The target is a RidA family protein from Actinomycetes.

Target sequence: MVSTSHNPADTQPPAPGFAHATSATGSRIIHISGQVGTDASGRVVAGGLAAQTTQALLNLGRALEAAGGKAADLVSVRFYVVDWDPSKFEALGAAGAAARVHYEFPETAVTLVGVAALFTPEHLIEIEGVAVAD

Starting nanobody, numbered sequentially along the chain: DVQLQASGGGSVQAGGSLRLSCVASQNVSRFIILGWYRQVPGSQRERVALIILEKITYAGSVEGRFTISRDNAKNSIYLQMNNLKPEDSAVYYCRAVALGDYWGQGTQVTVSS

Modelled complex:
Amino acid sequence: MVSTSHNPADTQPPAPGFAHATSATGSRIIHISGQVGTDASGRVVAGGLAAQTTQALLNLGRALEAAGGKAADLVSVRFYVVDWDPSKFEALGAAGAAARVHYEFPETAVTLVGVAALFTPEHLIEIEGVAVAD
Amino acid sequence: DVQLQASGGGSVQAGGSLRLSCVASQNVSRFIILGWYRQVPGSQRERVALIILEKITYAGSVEGRFTISRDNAKNSIYLQMNNLKPEDSAVYYCRAVALGDYWGQGTQVTVSS
């Protein structure tokens, strides 16, 4: 399966790491429930937003693999971040780099929004995704 | 696949000035955070100056002496360092952040008293 990024020529170029749209051809759509910064033992990882984002991205990759997909099949991602402000991109950038050791996620369509709270107060971020595979 | 190339470091006496440059392989206007960090051996990298969207912030130790700027046409960010002090000696790294996080290779600044 090949995911394609689409950016209109007459709009602001997207920030690196996302595209204005992505498209893919495949026989299956994989919906990945929101992943949080919880390790295999059920504990929220220490280290704040950067550590929780790294773990959530690793959990996203693991869930994708469990559904028979690969990191390259990811076509869209939504980030839900408690008390968002743009300075928090420092933590998200570091987390993305750390997660790339294990999963090379492609450029995707992206939504990032701030939220007041997540399901459990200790969680700082939740990440959901959609993939297309055969 | 953003490459950042830092330059402009060197040796200078206290009270002197240097201008650091960082050239990106992509348009710097595409990034959310553009900045300079520095590191002394054995220490963590520290923030020096950041442009976050359009807002500029400085570390307290350099405020009033250092100025960060960008030139979108040249895909570059700059750090003008005036009234340099020996404690400013460090390797200076430029950084560009969005969903990707990219670092320059570093440029050494050495300030002698």

All structures and outcomes here are computed rather than measured, with each edit's effect inferred from a prediction of the interface.

What is the verdict on I to R at position 52, where the binder's CDR2 isoleucine rests against target P86 and S87?

Unfavorable: predicted binding is much weaker, so the starting sequence remains the working design. No reliable binding arrangement emerges. A long, charged arginine probably fits poorly on this small helical patch.

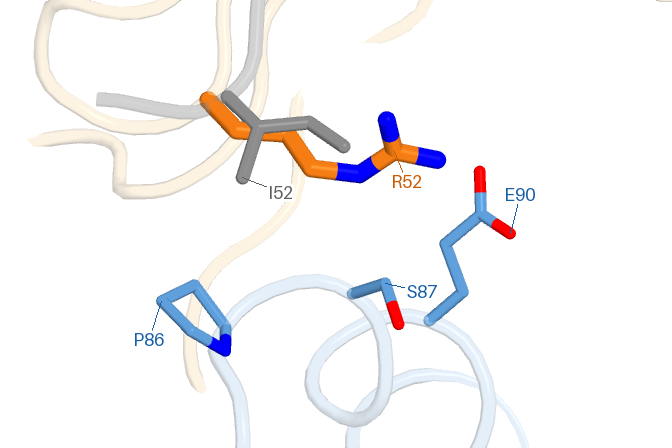
I to R at position 52 near target P86, S87 and E90, with the old side chain gray, the new one orange and target residues blue. Only one of the repeated predictions is pictured each time, with dashes for its possible hydrogen bonds; the text goes by what most predictions agree on, which may be fewer bonds.

How does I to L at position 52, at that same contact with target P86 and S87, rank against the working design?

Below it in predicted binding. Leucine reaches both residues, but binder I33 loses its packing with target S87, and binder R47 with target E90. Moving the side chain's branch point may shift how the neighbors sit.

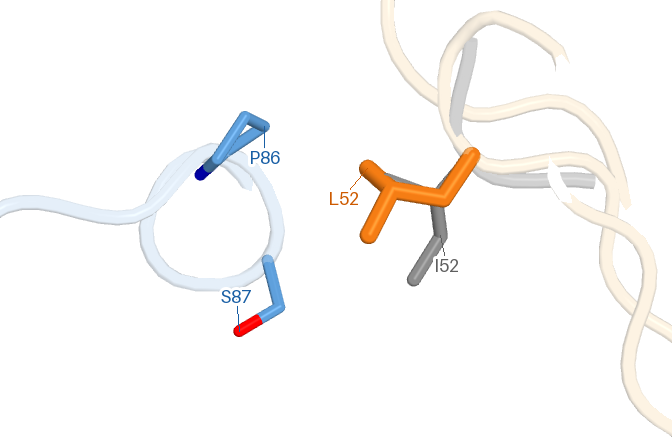
I to L at position 52, beside target P86 and S87.

Binder R30 in CDR1 touches target P16 and hydrogen-bonds to the P14 backbone, while binder D101 in CDR3 touches target G93 and bonds to the A94 backbone. How would affinity compare with R to I at position 30 and D to S at position 101?

It is expected to be far lower, and the binder cannot be placed with confidence. Losing polar contacts on both loops could explain this, though neither edit can be blamed alone.

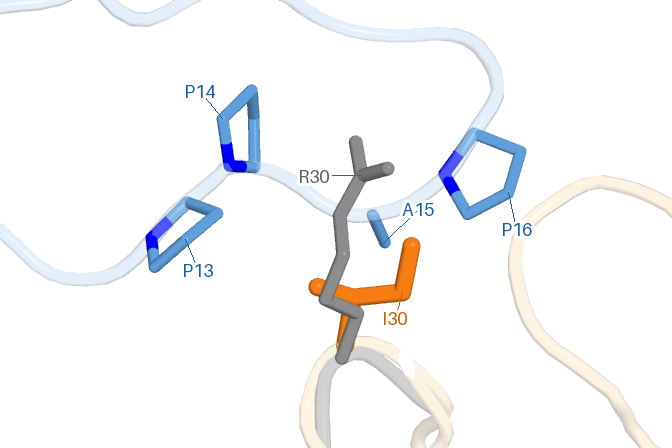
R to I at position 30, with target P13, P14, A15 and P16.

Binder L50 in CDR2 only grazes target E90, whereas binder L99 in CDR3 nestles among target G17, F18, F79, F89 and V110 and shares a backbone hydrogen bond with P16. Does L to S at position 50 with L to I at position 99 raise, lower or preserve binding?

It lowers predicted binding sharply, leaving no dependable model of the complex. Isoleucine's branch near the backbone may suit the hydrophobic patch poorly, or serine may remove support within the binder.

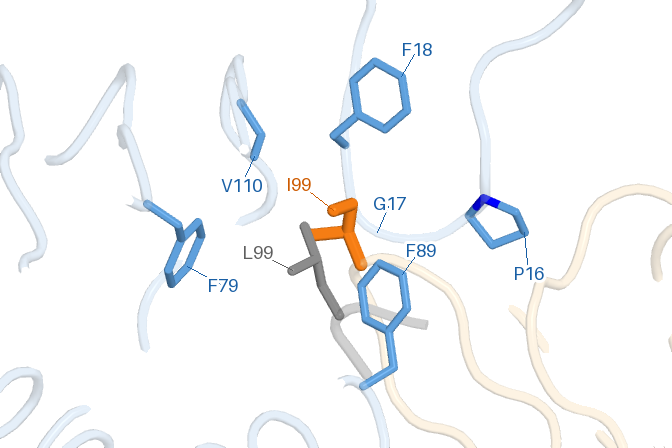
L to I at position 99, among target P16, G17, F18, F79, F89 and V110.

What happens to affinity with F to L at position 31, where the CDR1 ring lies against target P16?

Predicted affinity falls. Leucine still meets P16, now joined by binder V2, but binder R30 loses its hold on target P14 and P16. The ring may help position CDR1 along this proline-rich loop.

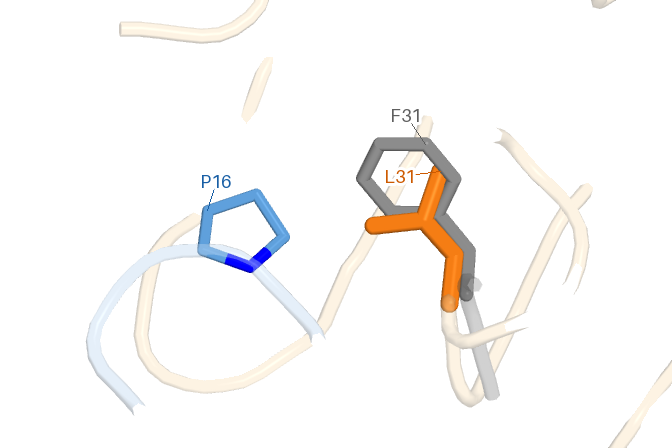
F to L at position 31, next to target P16.

What is the verdict on D to I at position 101, replacing the aspartate that touches target G93 and bonds to the A94 backbone?

Unfavorable, with weaker binding predicted. Isoleucine lies against both residues, but its side chain cannot hydrogen-bond. Binder Y37 and R47 also lose their hydrogen bond and salt bridge to target E90, so the added packing seems not to repay the polar losses.

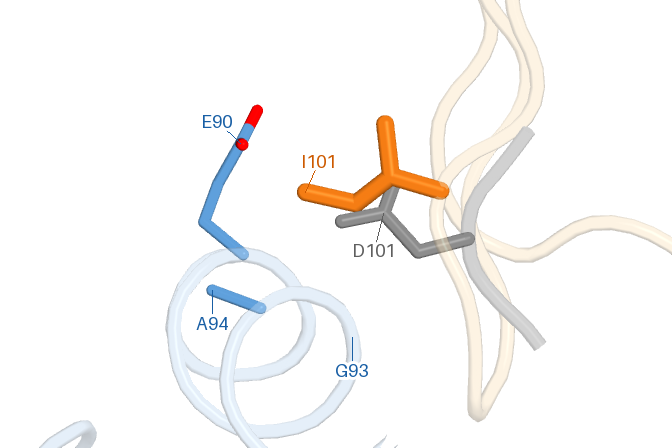
D to I at position 101, with target E90, G93 and A94.

Where does a candidate with I to H at position 52 rank, given the isoleucine's contact with target P86 and S87?

Far below the working design in modelled binding, with its placement uncertain. A flat, polar ring is probably a poor substitute for a compact hydrocarbon against proline.

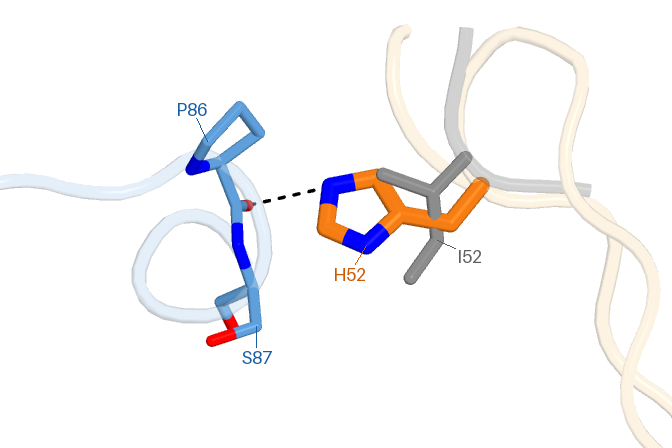
I to H at position 52, beside target P86 and S87.

Imagine only Q in place of the leucine among target F18, F79, F89 and V110. How would L to Q at position 99 affect affinity?

Computed affinity is much lower, and no convincing complex forms. Glutamine's amide would give up water to enter this largely nonpolar patch, likely with little in return.

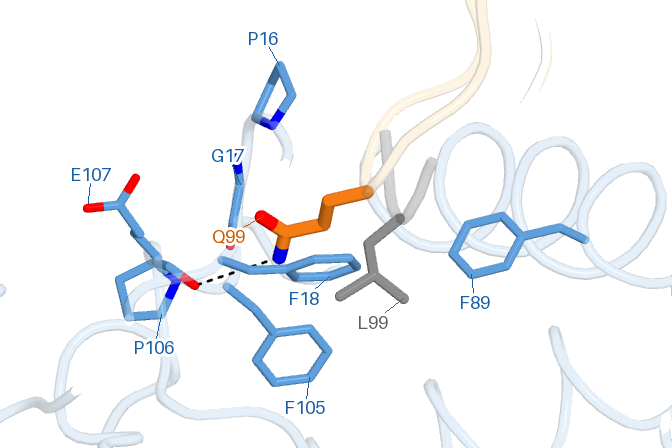
L to Q at position 99, with target P16, G17, F18, F89, F105, P106 and E107.

Binder F31 meets target P16, and binder I52 meets target P86 and S87. Does F to M at position 31 with I to S at position 52 raise, lower or preserve binding?

It greatly lowers predicted binding, and the new contacts cannot be trusted. The effects are not separable, but losing a ring at one site and hydrophobic bulk at the other plausibly loosens both loops.

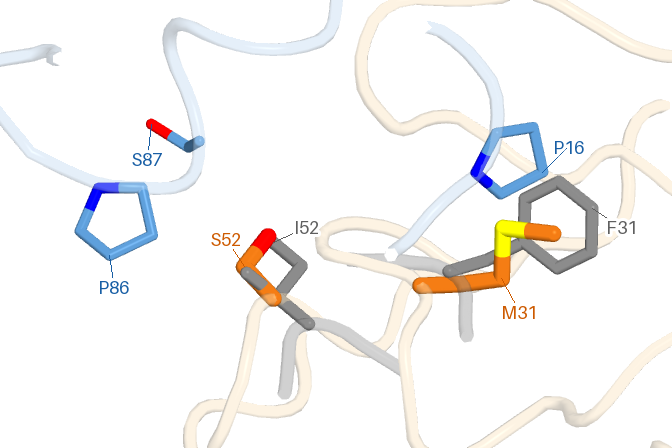
I to S at position 52 and F to M at position 31, with target P16, P86 and S87.

How does affinity respond to G to L at position 100, where the binder's CDR3 glycine just brushes target P16?

Predicted affinity rises, and this candidate becomes the working design. Leucine lightly touches target P16, G93, G96 and R100, while binder L99 loses contact with target F18. Such faint contacts hardly explain the gain, though replacing glycine may steady the loop.

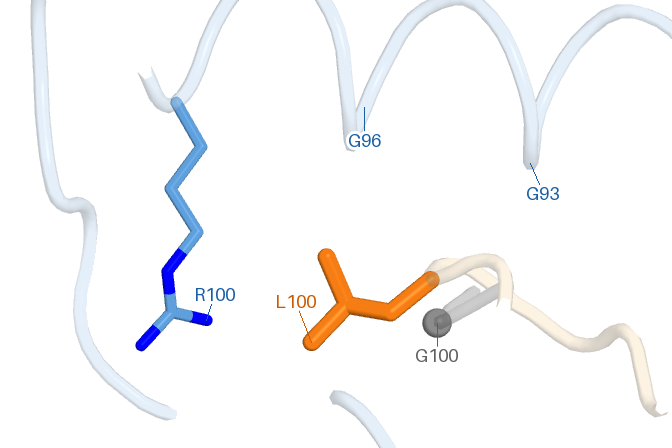
G to L at binder position 100, near target G93, G96 and R100.

Binder A98 skims target A15, P16, F89 and G93, and binder D101 rests on target G93 and A94, bonding to the latter's backbone. What is the verdict on A to L at position 98 with D to M at position 101?

Strongly unfavorable: much weaker binding is predicted, without a credible docked position. Leucine may crowd a tight space, and methionine gives up the aspartate's polar group. Either could be responsible.

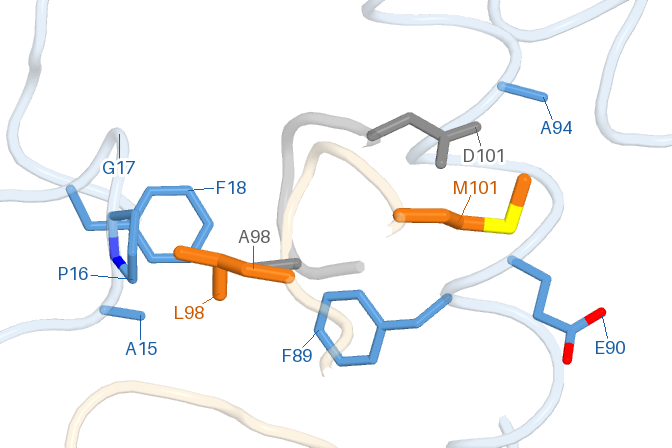
A to L at position 98 and D to M at position 101, with target A15 to F18, F89, E90 and A94.

Binder R95 in CDR3 forms a salt bridge with target E90 and a hydrogen bond to its backbone. How does R to I at position 95 rank?

About level in predicted binding, so the working design keeps arginine. Isoleucine makes no lasting target contact, and binder L99 slips away from target F89 and V110. However, binder L100 settles against target R100 and binder D101 gains a backbone bond with target G93. These gains may compensate, and binder Y37 and R47 still hold E90.

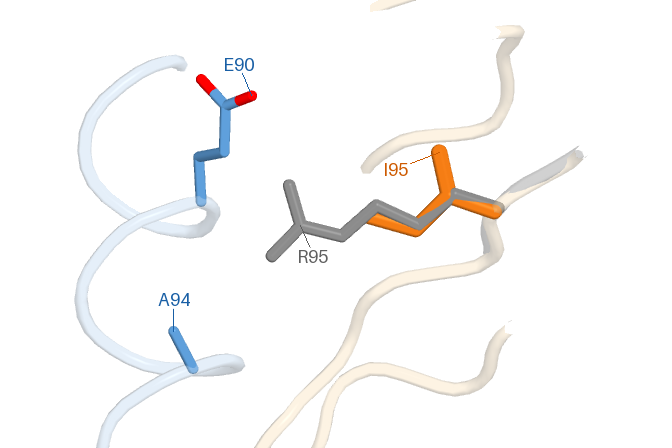
R to I at position 95, near target E90 and A94.

Does I to T at position 33, where CDR1 presses against target S87, F89 and E90, raise, lower or preserve binding?

It lowers computed binding by a wide margin. Threonine only grazes target P86 and F89, although binder L99 regains target F18. The smaller, more polar side chain apparently cannot cover this face of the helix.

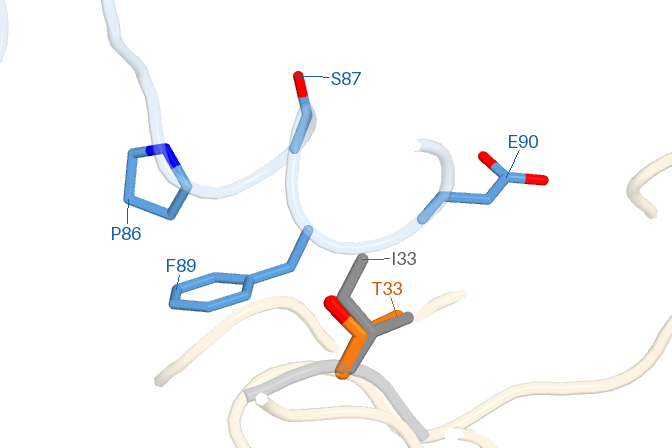
I to T at position 33, with target P86, S87, F89 and E90.

What change in affinity follows I to Y at position 32, whose isoleucine leans on target F89?

Predicted affinity rises, and Y32 joins L100 in the working design. Tyrosine keeps target F89 and adds A15, so its ring may help by spanning the target's helix and loop. Binder L100 gains target R100 as binder L99 loses F89, and binder D101 trades its bond to target A94 for a backbone bond with G93.

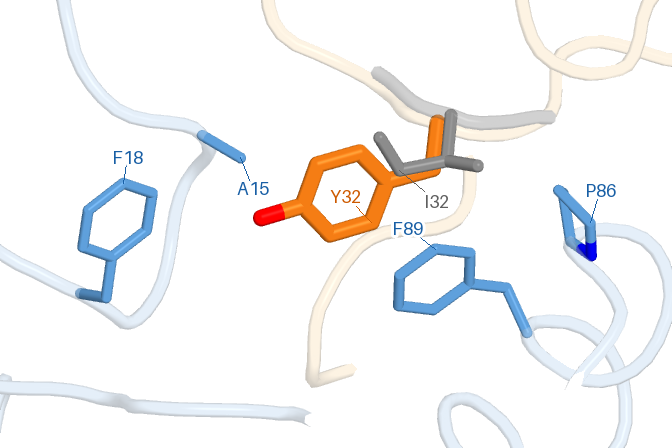
I to Y at position 32, among target A15, F18, P86 and F89.

What is the verdict on V to I at position 97, a CDR3 valine that sits against target F89?

Unfavorable: modelled binding is weaker, and valine stays. Isoleucine touches target E90 as well as F89, but binder D101 loses its backbone bond with target G93. The extra bulk may nudge CDR3 out of place.

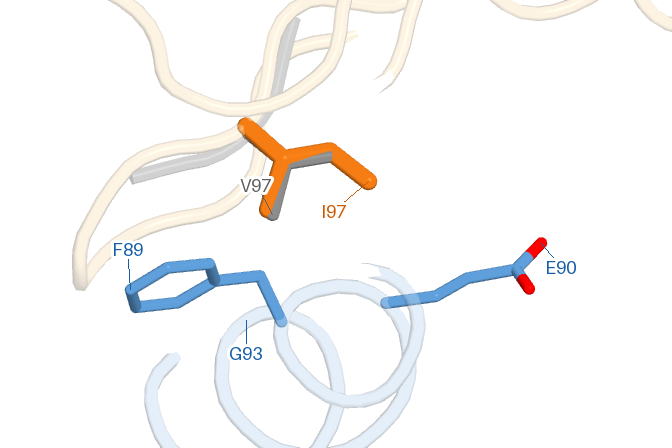
V to I at position 97, with target F89, E90 and G93.

Binder L99 now contacts target G17, F79 and V110, and binder L100 contacts target G96 and R100. How does L to F at position 99 with L to M at position 100 rank?

Above the working design in predicted binding, so both edits are kept. Phenylalanine meets target F18, F79, F89 and V110, and methionine lies along target G96, A97 and R100, while binder A98 loses target P16. A ring among aromatic rings and a flexible chain along the helix both plausibly help, but neither is tested alone.

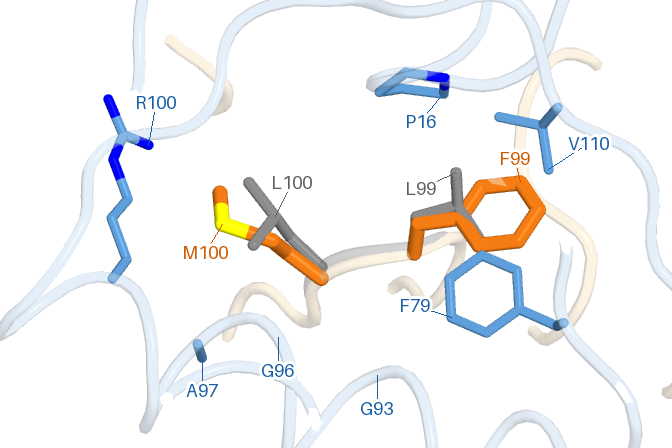
L to F at position 99 and L to M at position 100, with target P16, F79, G93, G96, A97, R100 and V110.

Which design comes out best overall?

The one carrying Y32, F99 and M100, which has a confidently modelled interface and is predicted to bind far better than the start.

Its sequence: DVQLQASGGGSVQAGGSLRLSCVASQNVSRFYILGWYRQVPGSQRERVALIILEKITYAGSVEGRFTISRDNAKNSIYLQMNNLKPEDSAVYYCRAVAFMDYWGQGTQVTVSS

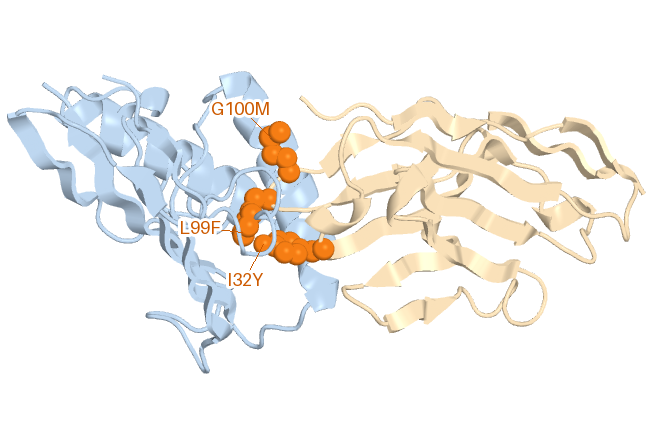
The whole final complex, with the target pale blue, the binder pale orange and side chains that differ from the start as orange spheres.

What does this target want from a binder?

The predictions favor close hydrophobic packing around target F89. On the binder, that means a large nonpolar residue at 99, best as phenylalanine paired with M100, along with tyrosine at 32, isoleucine at 33 and valine at 97. They also favor binder I52 against target P86 and S87, and binder R30 and F31 along the proline-rich loop.

Polar contacts complete the modelled interface: binder D101 lies at target G93, and binder Y37, R47 and R95 engage target E90, though R95 appears replaceable. The predictions argue against polar replacements at 33, 52 and 99, hydrophobic ones at 101, and even modest changes of shape such as leucine at 31 or 52 and isoleucine at 97.